The starting design was a nanobody of 113 residues, modelled in complex with a DUF1330 domain-containing protein from Bacteria; the target sequence used may be only one domain of that protein. Structures and outcomes alike were computed from modelled interfaces, and none was measured by experiment. Residues are numbered sequentially along each chain as shown, not by an antibody scheme.

Target sequence: MSTYYSGLEVTPTVQDWIPEYIGPASRLVAKYGGKYLARTNSYERLEGDTKSPAVRIIIEWPSHKAAIDFMNDPEYTPHLKARTAGSVSHHALIEGKDDLGYLLTVNR
Starting design: QVQLQESGGGLVQPGGSLRLSCAASGTTERIIAAGWYRQAPGKERELVASILIGGRILYAESVEGRFTISRDNVKNTLYLQMNSLKPEDTAMYYCRDLIDESWGQGTQVTVSS

This is the structural model for those sequences.
């Protein structure tokens, strides 16, 4: 069982959805055991030429299932729609492992 | 839980000014994202002004240029400066912690001659 991470880059194209999004999103992340490690405008691009997003978010999840269940919760659906309609957002789910570092032994 | 208490409402003539305050208690953490809403009789509660993560400020079109939202992090208090008040600004005004989803009990603003 692996820890998973959501990485989000959110650049609002309109702002009016944000005040109503923050609360429900935060509560639903907590519902599935997620923890915000970052939710901030404070970041520095050290390389690359893509436009800077307005917000960077990192959420730690106890499992892949927790992250997926959050995304599929019917209570989240209208807020997901509001965010994706009102922003350019990129969202990735990343397994917390190092493919170059270790071979994991599952029989232990 | 965060407890929010509004104050500063009252009766004022058109063109007048009021400053609303919202004091937060029951938590040691600063309010990060917060807003002012209002509800006139027979109307739905509407957002008036908000301060979001990173300090970004949004206003409803009907109050832009007349109202100013601000925050005092030392006092953990949210403010709404309301200038050039109009009869249509008459409403119960509520503060809200946008992250905790907590509401205050409201303070009445009445603009009439």
């Amino acid at each position: 069982m692996s820890t998973y991470y959501s990485g989000l880059e959110v650049t609002p194209t309109v702002q009016d959805w944000i005040p109503e999004y923050i609360g429900p999103a935060s509560r639903l992340v907590a519902k599935y055991g997620g923890k915000y490690l970052a939710r901030t405008n404070s970041y520095e691009r050290l390389e690359g030429d893509t436009k800077s997003p307005a917000v960077r978010i990192i959420i730690e999840w106890p499992s892949h299932k927790a992250a997926i269940d959050f995304m599929n919760d019917p209570e989240y659906t209208p807020h997901l729609k509001a965010r994706t309609a009102g922003s350019v957002s990129h969202h990735a789910l990343i397994e917390g492992k190092d493919d170059l570092g270790y071979l994991l032994t599952v029989n232990r | 839980q965060v407890q929010l208490q509004e104050s500063g409402g009252g009766l004022v003539q058109p063109g007048g000014s009021l400053r609303l305050s919202c004091a937060a208690s029951g938590t040691t953490e600063r309010i990060i994202a917060a807003g002012w809403y209002r509800q006139a009789p027979g109307k739905e509660r509407e957002l008036v002004a908000s301060i979001l993560i990173g300090g970004r400020i949004l206003y409803a079109e009907s109050v832009e240029g007349r109202f100013t939202i601000s925050r005092d992090n030392v006092k953990n208090t949210l403010y709404l400066q309301m200038n050039s008040l109009k009869p249509e600004d008459t409403a119960m005004y509520y503060c809200r912690d946008l992250i905790d989803e907590s509401w205050g009990q409201g303070t009445q603003v009445t603009v009439s001659s």

In the starting model, the binder sat mainly against a helical stretch of the target, from I18 to R27, and reached the neighboring loop at Q15 and a strand at R39. Two framework residues took part: Y37 packed on the target's E20 and hydrogen-bonded to it, and L47 packed on P19. From CDR2, L52 packed on I18 and P19, L58 on Q15 and P19, and I53 on R39, while R56 packed on Q15 and hydrogen-bonded to it. From CDR3, R96 formed a salt bridge with E20. L98 packed on P19, and its backbone hydrogen-bonded to the backbone of G23. E101 packed on G23 and P24 and formed a salt bridge with R27. This design was the first current lead.

Trial 1 made the edit L58I in CDR2. The interaction made by the L58I variant was predicted to lose strength against the current lead, which was retained. L58 had packed on the target's Q15 and P19. The model gave no reliable placement for I58, so its new contacts cannot be described. Isoleucine is as greasy as leucine but branches closer to the backbone, and that difference in shape may have suited the site less well.

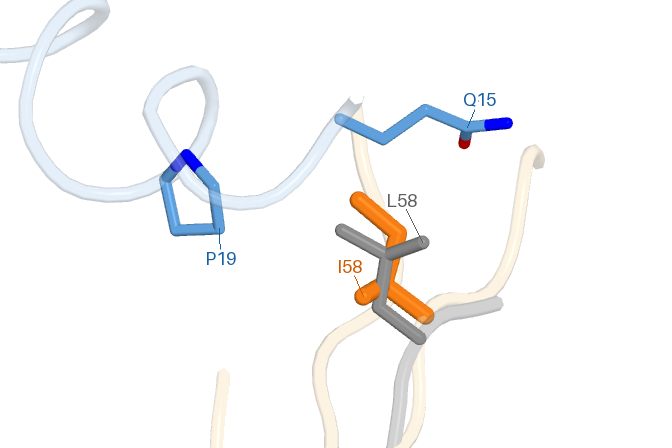
Close-up of L58I, with the old side chain in gray, the new one in orange and the target's Q15 and P19 in blue. Only one of the repeated predictions is pictured each time, with dashes for its possible hydrogen bonds; some don't hold up in repeat predictions, and the text doesn't count them.

Trial 2 made the edit S50N, also in CDR2. Predicted engagement of the target by the S50N variant waned sharply, and the current lead stood. S50 had only grazed the target's P19, so little direct contact was at stake. N50 could not be placed with confidence. A plausible reason is that the larger, polar asparagine fitted poorly beside a proline.

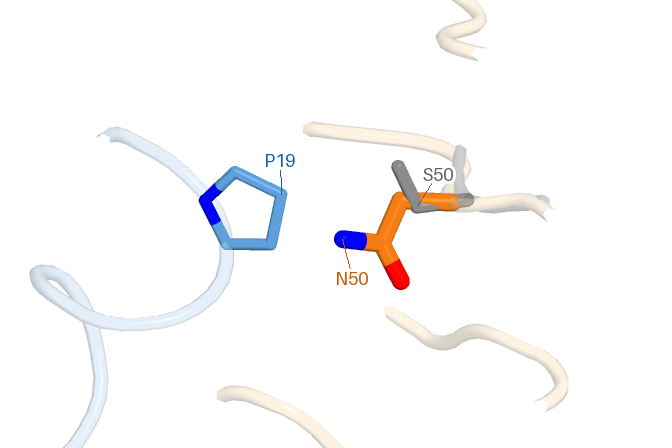
Close-up of S50N, with the variant laid onto the earlier pose and the target's P19 shown.

Trial 3 turned to CDR3 with the edit E101K. Relative to the current lead, E101K was predicted to make the binder a much poorer binder of the target, and it was not carried forward. E101 had packed on the target's G23 and P24 and paired its negative charge with the positive R27. The pose of K101 was uncertain, but lysine is itself positive and would be expected to repel R27.

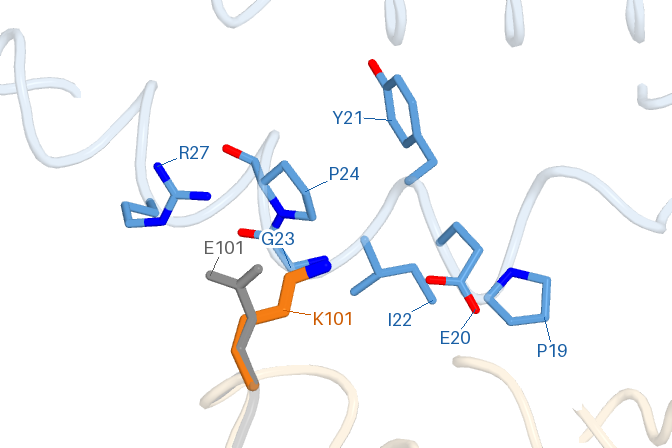
Close-up of E101K, laid onto the earlier pose, with target residues P19 to G23, P24 and R27 shown.

Trial 4 made the edit E101T at the same position. By prediction, the E101T form of the binder gripped the target far less tightly, and the current lead was unchanged. Threonine is uncharged and shorter than glutamate, so it could not replace the salt bridge to the target's R27. That loss probably contributed, although T101 had no dependable pose from which to judge its packing.

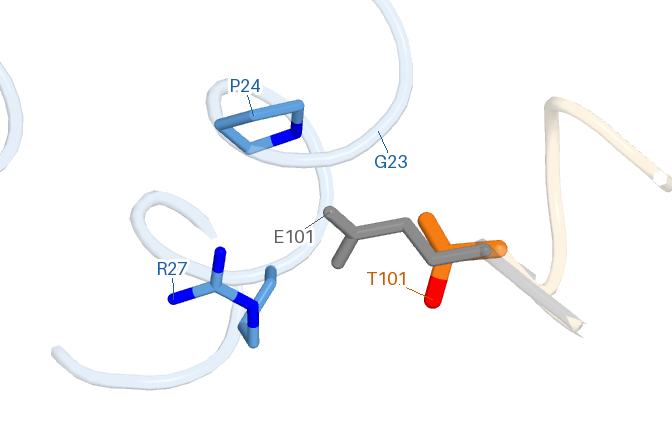
Close-up of E101T, laid onto the earlier pose, with the target's G23, P24 and R27 shown.

Trial 5 made the edit E101R. According to the prediction, the E101R variant bound the target much worse than the current lead, which again stayed in place. The negative partner of the target's R27 had been exchanged for a second arginine. Repulsion between like charges is the likeliest reason, though the model did not settle where R101 would lie.

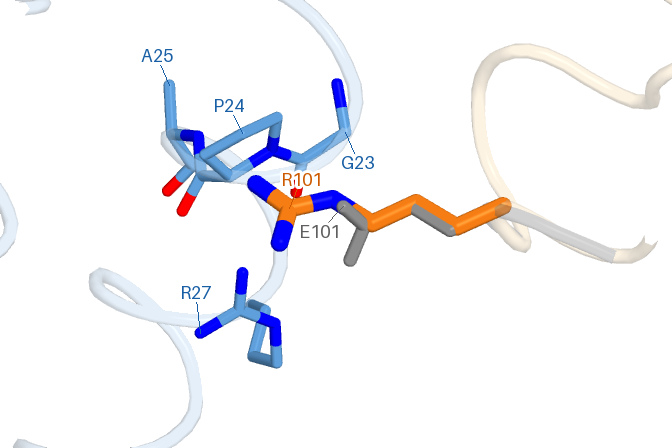
Close-up of E101R, laid onto the earlier pose, with the target's G23, P24, A25 and R27 shown.

Trial 6 made the edit G54D in CDR2. The model suggested that G54D hindered recognition of the target, and the current lead was kept. G54 had made only slight contact with N41, in a loop of the target, whereas D54 packed on it. The added contact therefore does not explain the loss. One possibility is that the loop needed the backbone freedom that glycine alone provides.

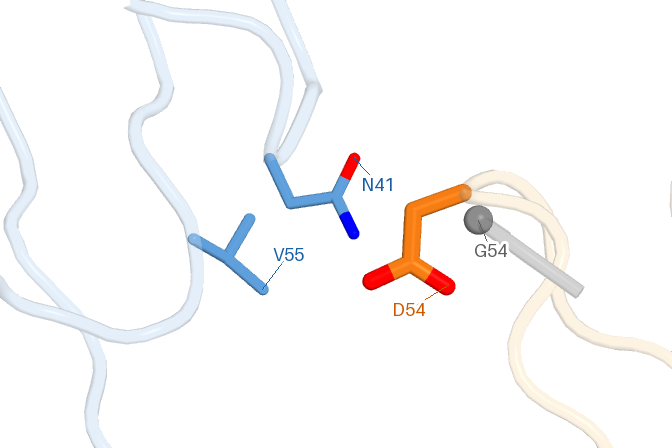
Close-up of G54D, with the target's N41 and V55 shown.

Trial 7 made the edit R96S in CDR3. The interaction made by the R96S variant was predicted to lose a great deal of strength against the current lead, and the edit was dropped. R96 had formed a salt bridge with the target's E20. Serine is short and uncharged, so it could not have maintained that pairing, which probably accounts for much of the decline. S96 itself was not confidently placed.

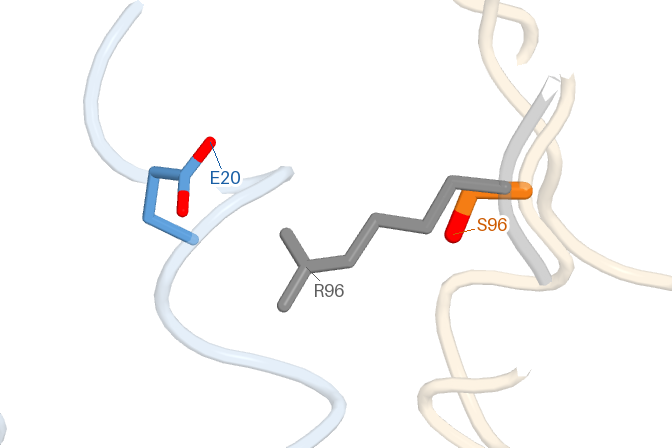
Close-up of R96S, with the target's E20 shown.

Trial 8 made the edit L98V in CDR3. Predicted engagement of the target by the L98V variant waned severely, leaving the current lead as it was. The side chain of L98 had packed on the target's P19, while its backbone hydrogen-bonded to that of G23. Valine is greasy too, but smaller, and may have filled the space against P19 less completely. Its pose was too uncertain to show whether the backbone bond survived.

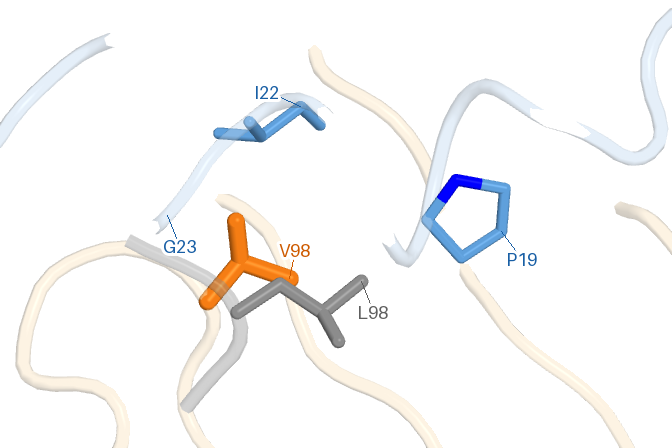
Close-up of L98V, laid onto the earlier pose, with the target's P19, I22 and G23 shown.

Trial 9 returned to position 101 with the edit E101L. Relative to the current lead, E101L was predicted to make the binder a much poorer binder of the target, and it was not adopted. Leucine is close to glutamate in size but carries no charge, so it could not pair with the target's R27. The missing charge is thus a likely cause, although L101 lacked a trustworthy pose.

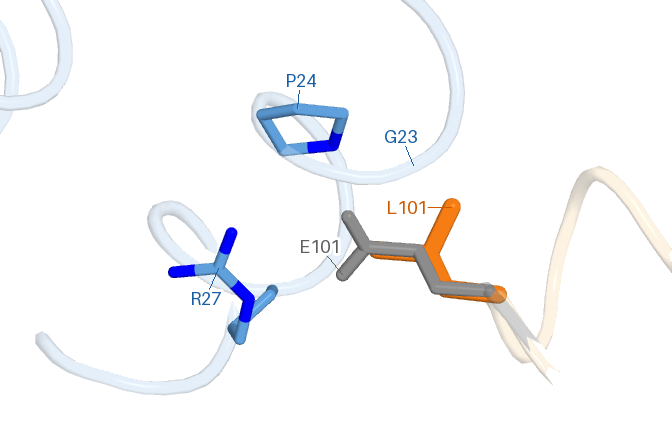
Close-up of E101L, laid onto the earlier pose, with the target's G23, P24 and R27 shown.

Trial 10 made the edit I53L in CDR2. The I53L form of the binder was predicted to grip the target far more tightly, and it became the current lead. I53 had packed on the target's R39. L53 packed instead on T40 and V55, both in strands. The two side chains are equally greasy and equal in size, so the gain probably came from leucine's different shape, which let it rest against the nonpolar V55.

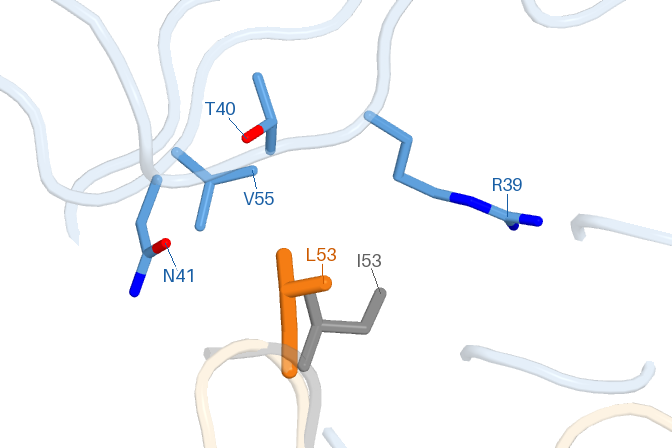
Close-up of I53L, with the target's R39, T40, N41 and V55 shown.

Trial 11, built on the lead carrying L53, made the edit S50G. According to the prediction, the S50G variant bound the target worse than the current lead, which was retained. S50 had only brushed the target's P19, and G50 made no lasting contact. The clearer change was next to it in CDR2, where L52 no longer packed on P19. Glycine's extra flexibility may have loosened this part of the loop.

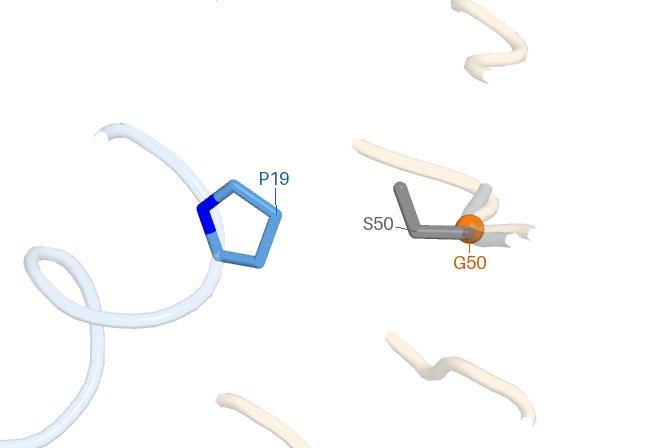
Close-up of S50G, with the target's P19 shown.

Trial 12 repeated the edit S50N, now alongside L53. The model suggested that S50N severely hindered recognition of the target in this setting too, and the current lead held. As before, S50 had touched P19 only lightly, and N50 had no dependable pose. The same inference applies: a bulkier polar group was probably unwelcome near this proline.

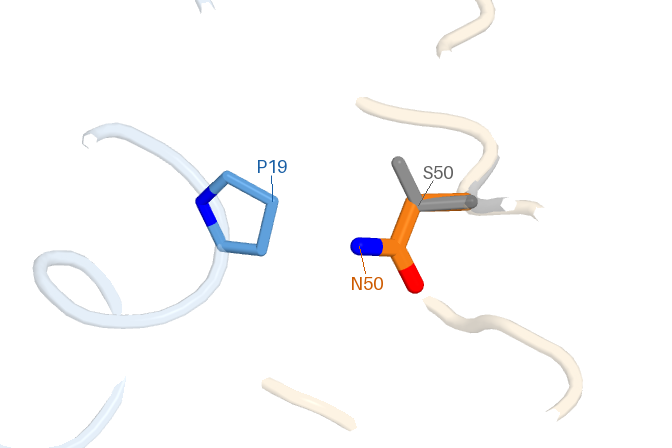
Close-up of S50N in the design carrying L53, with the target's P19 shown.

Trial 13 made the edit G54K in CDR2. The interaction made by the G54K variant was predicted to lose much of its strength against the current lead, and the edit was discarded. K54 made only glancing contact with the target's N41 and S42, while the neighboring L53 lost its packing on T40 and V55. Replacing glycine with a long, charged residue may have displaced the loop that held L53 in place.

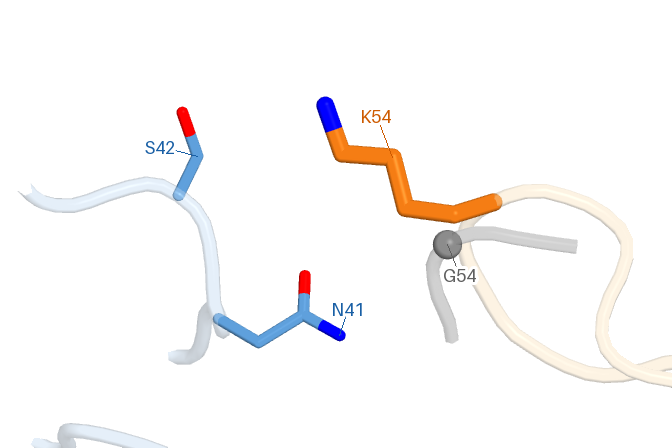
Close-up of G54K, with the target's N41 and S42 shown.

Trial 14 made the edit R56M in CDR2. Predicted engagement of the target by the R56M variant intensified, and the design with both L53 and M56 became the current lead. In the preceding lead, R56 had made only marginal contact with the target's Q15, whereas M56 packed on it. Methionine is long, flexible and uncharged, so it could probably lie against Q15 without burying a charge that had no partner there.

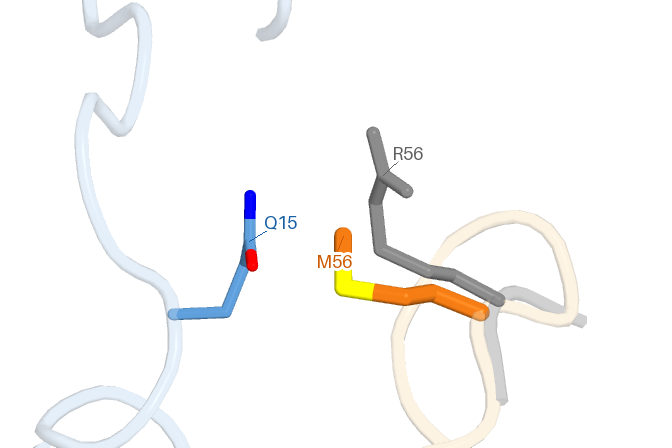
Close-up of R56M, with the target's Q15 shown.

Trial 15 repeated the edit E101R, this time in the design carrying L53 and M56. Relative to the current lead, E101R was again predicted to make the binder a much poorer binder of the target, and it was rejected. The lead's E101 still packed on G23 and P24 and paired with the target's R27. R101 had no reliable pose, but a positive charge facing R27 remained the likely problem.

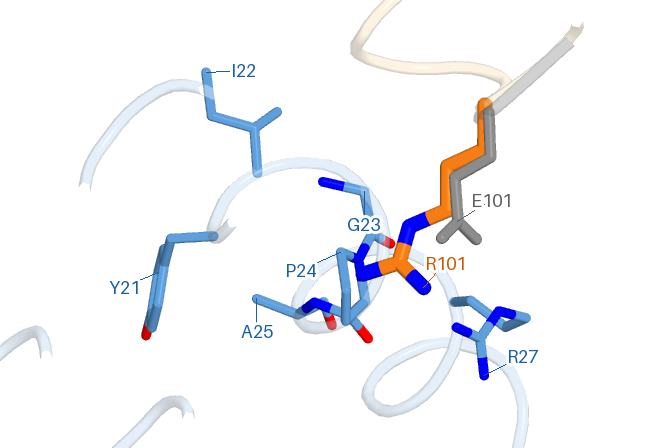
Close-up of E101R in the design carrying L53 and M56, laid onto the earlier pose, with target residues Y21 to A25 and R27 shown.

Trial 16 made the edit L98T in CDR3. By prediction, the L98T form of the binder gripped the target far less tightly, and the current lead stayed. T98 still packed on P19, touched I22 as well, and kept the backbone hydrogen bond with G23. The listed contacts therefore do not explain so large a loss. Threonine is smaller and more polar than leucine, which may have made its packing less favorable.

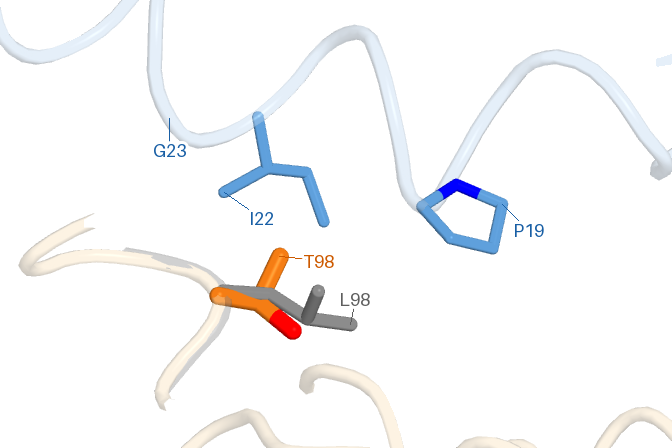
Close-up of L98T, with the target's P19, I22 and G23 shown.

Trial 17 made the edit L58K in CDR2. According to the prediction, the L58K variant bound the target worse than the current lead, which was kept. K58 still packed on the target's Q15 and gained a salt bridge with D16, but the packing of L58 on P19 was gone. The new charge pairing apparently did not repay the loss of that greasy contact.

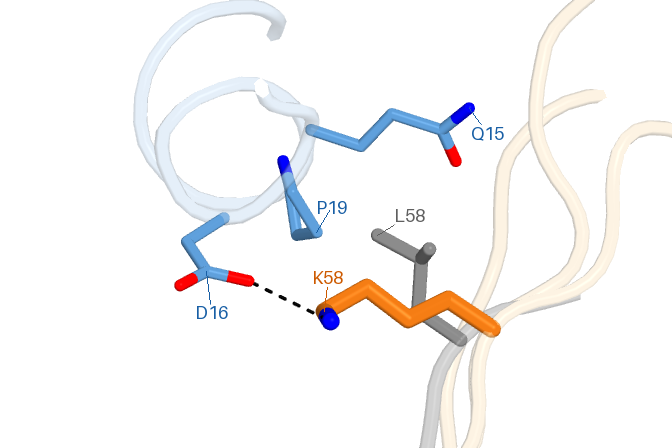
Close-up of L58K, with the target's Q15, D16 and P19 shown.

The best design overall was therefore the starting nanobody with I53L and R56M, predicted to bind far better than the start. Its modelled interface was confident. L53 packed on T40 and V55 and M56 on Q15, while the other main contacts of the starting design remained.

Final design: QVQLQESGGGLVQPGGSLRLSCAASGTTERIIAAGWYRQAPGKERELVASILLGGMILYAESVEGRFTISRDNVKNTLYLQMNSLKPEDTAMYYCRDLIDESWGQGTQVTVSS

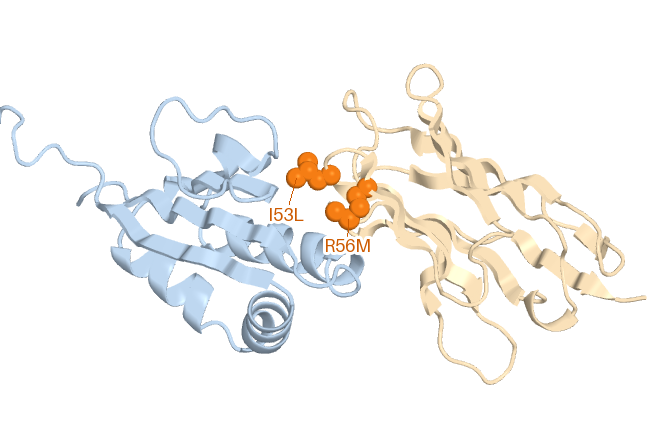
The whole final complex, with the target in pale blue, the binder in pale orange and the side chains that differ from the start as orange spheres.

Taken together, the predictions favored a binder that set greasy side chains around the target's P19 and placed charges only where the target offered an opposite one. At position 98, leucine was preferred to both valine and threonine, and at position 58 to both isoleucine and lysine, even though lysine found a partner in D16. At position 53, leucine was favored over isoleucine, apparently because it reached T40 and V55. Position 56 favored methionine, a long uncharged chain against Q15, over arginine.

Two charges appeared to carry much of the CDR3 contact. Position 101 called for a negative side chain opposite R27: lysine, arginine, threonine and leucine were all predicted to be much worse. Position 96 favored arginine opposite E20, though serine was the only alternative tried. In CDR2, position 50 was best left as serine, since both glycine and asparagine lost ground, and position 54 as glycine, since aspartate and lysine did too, whatever contacts they gained. Y37, L47 and L52 also lined the modelled interface, but they were never varied, so their importance remains an inference from contacts alone.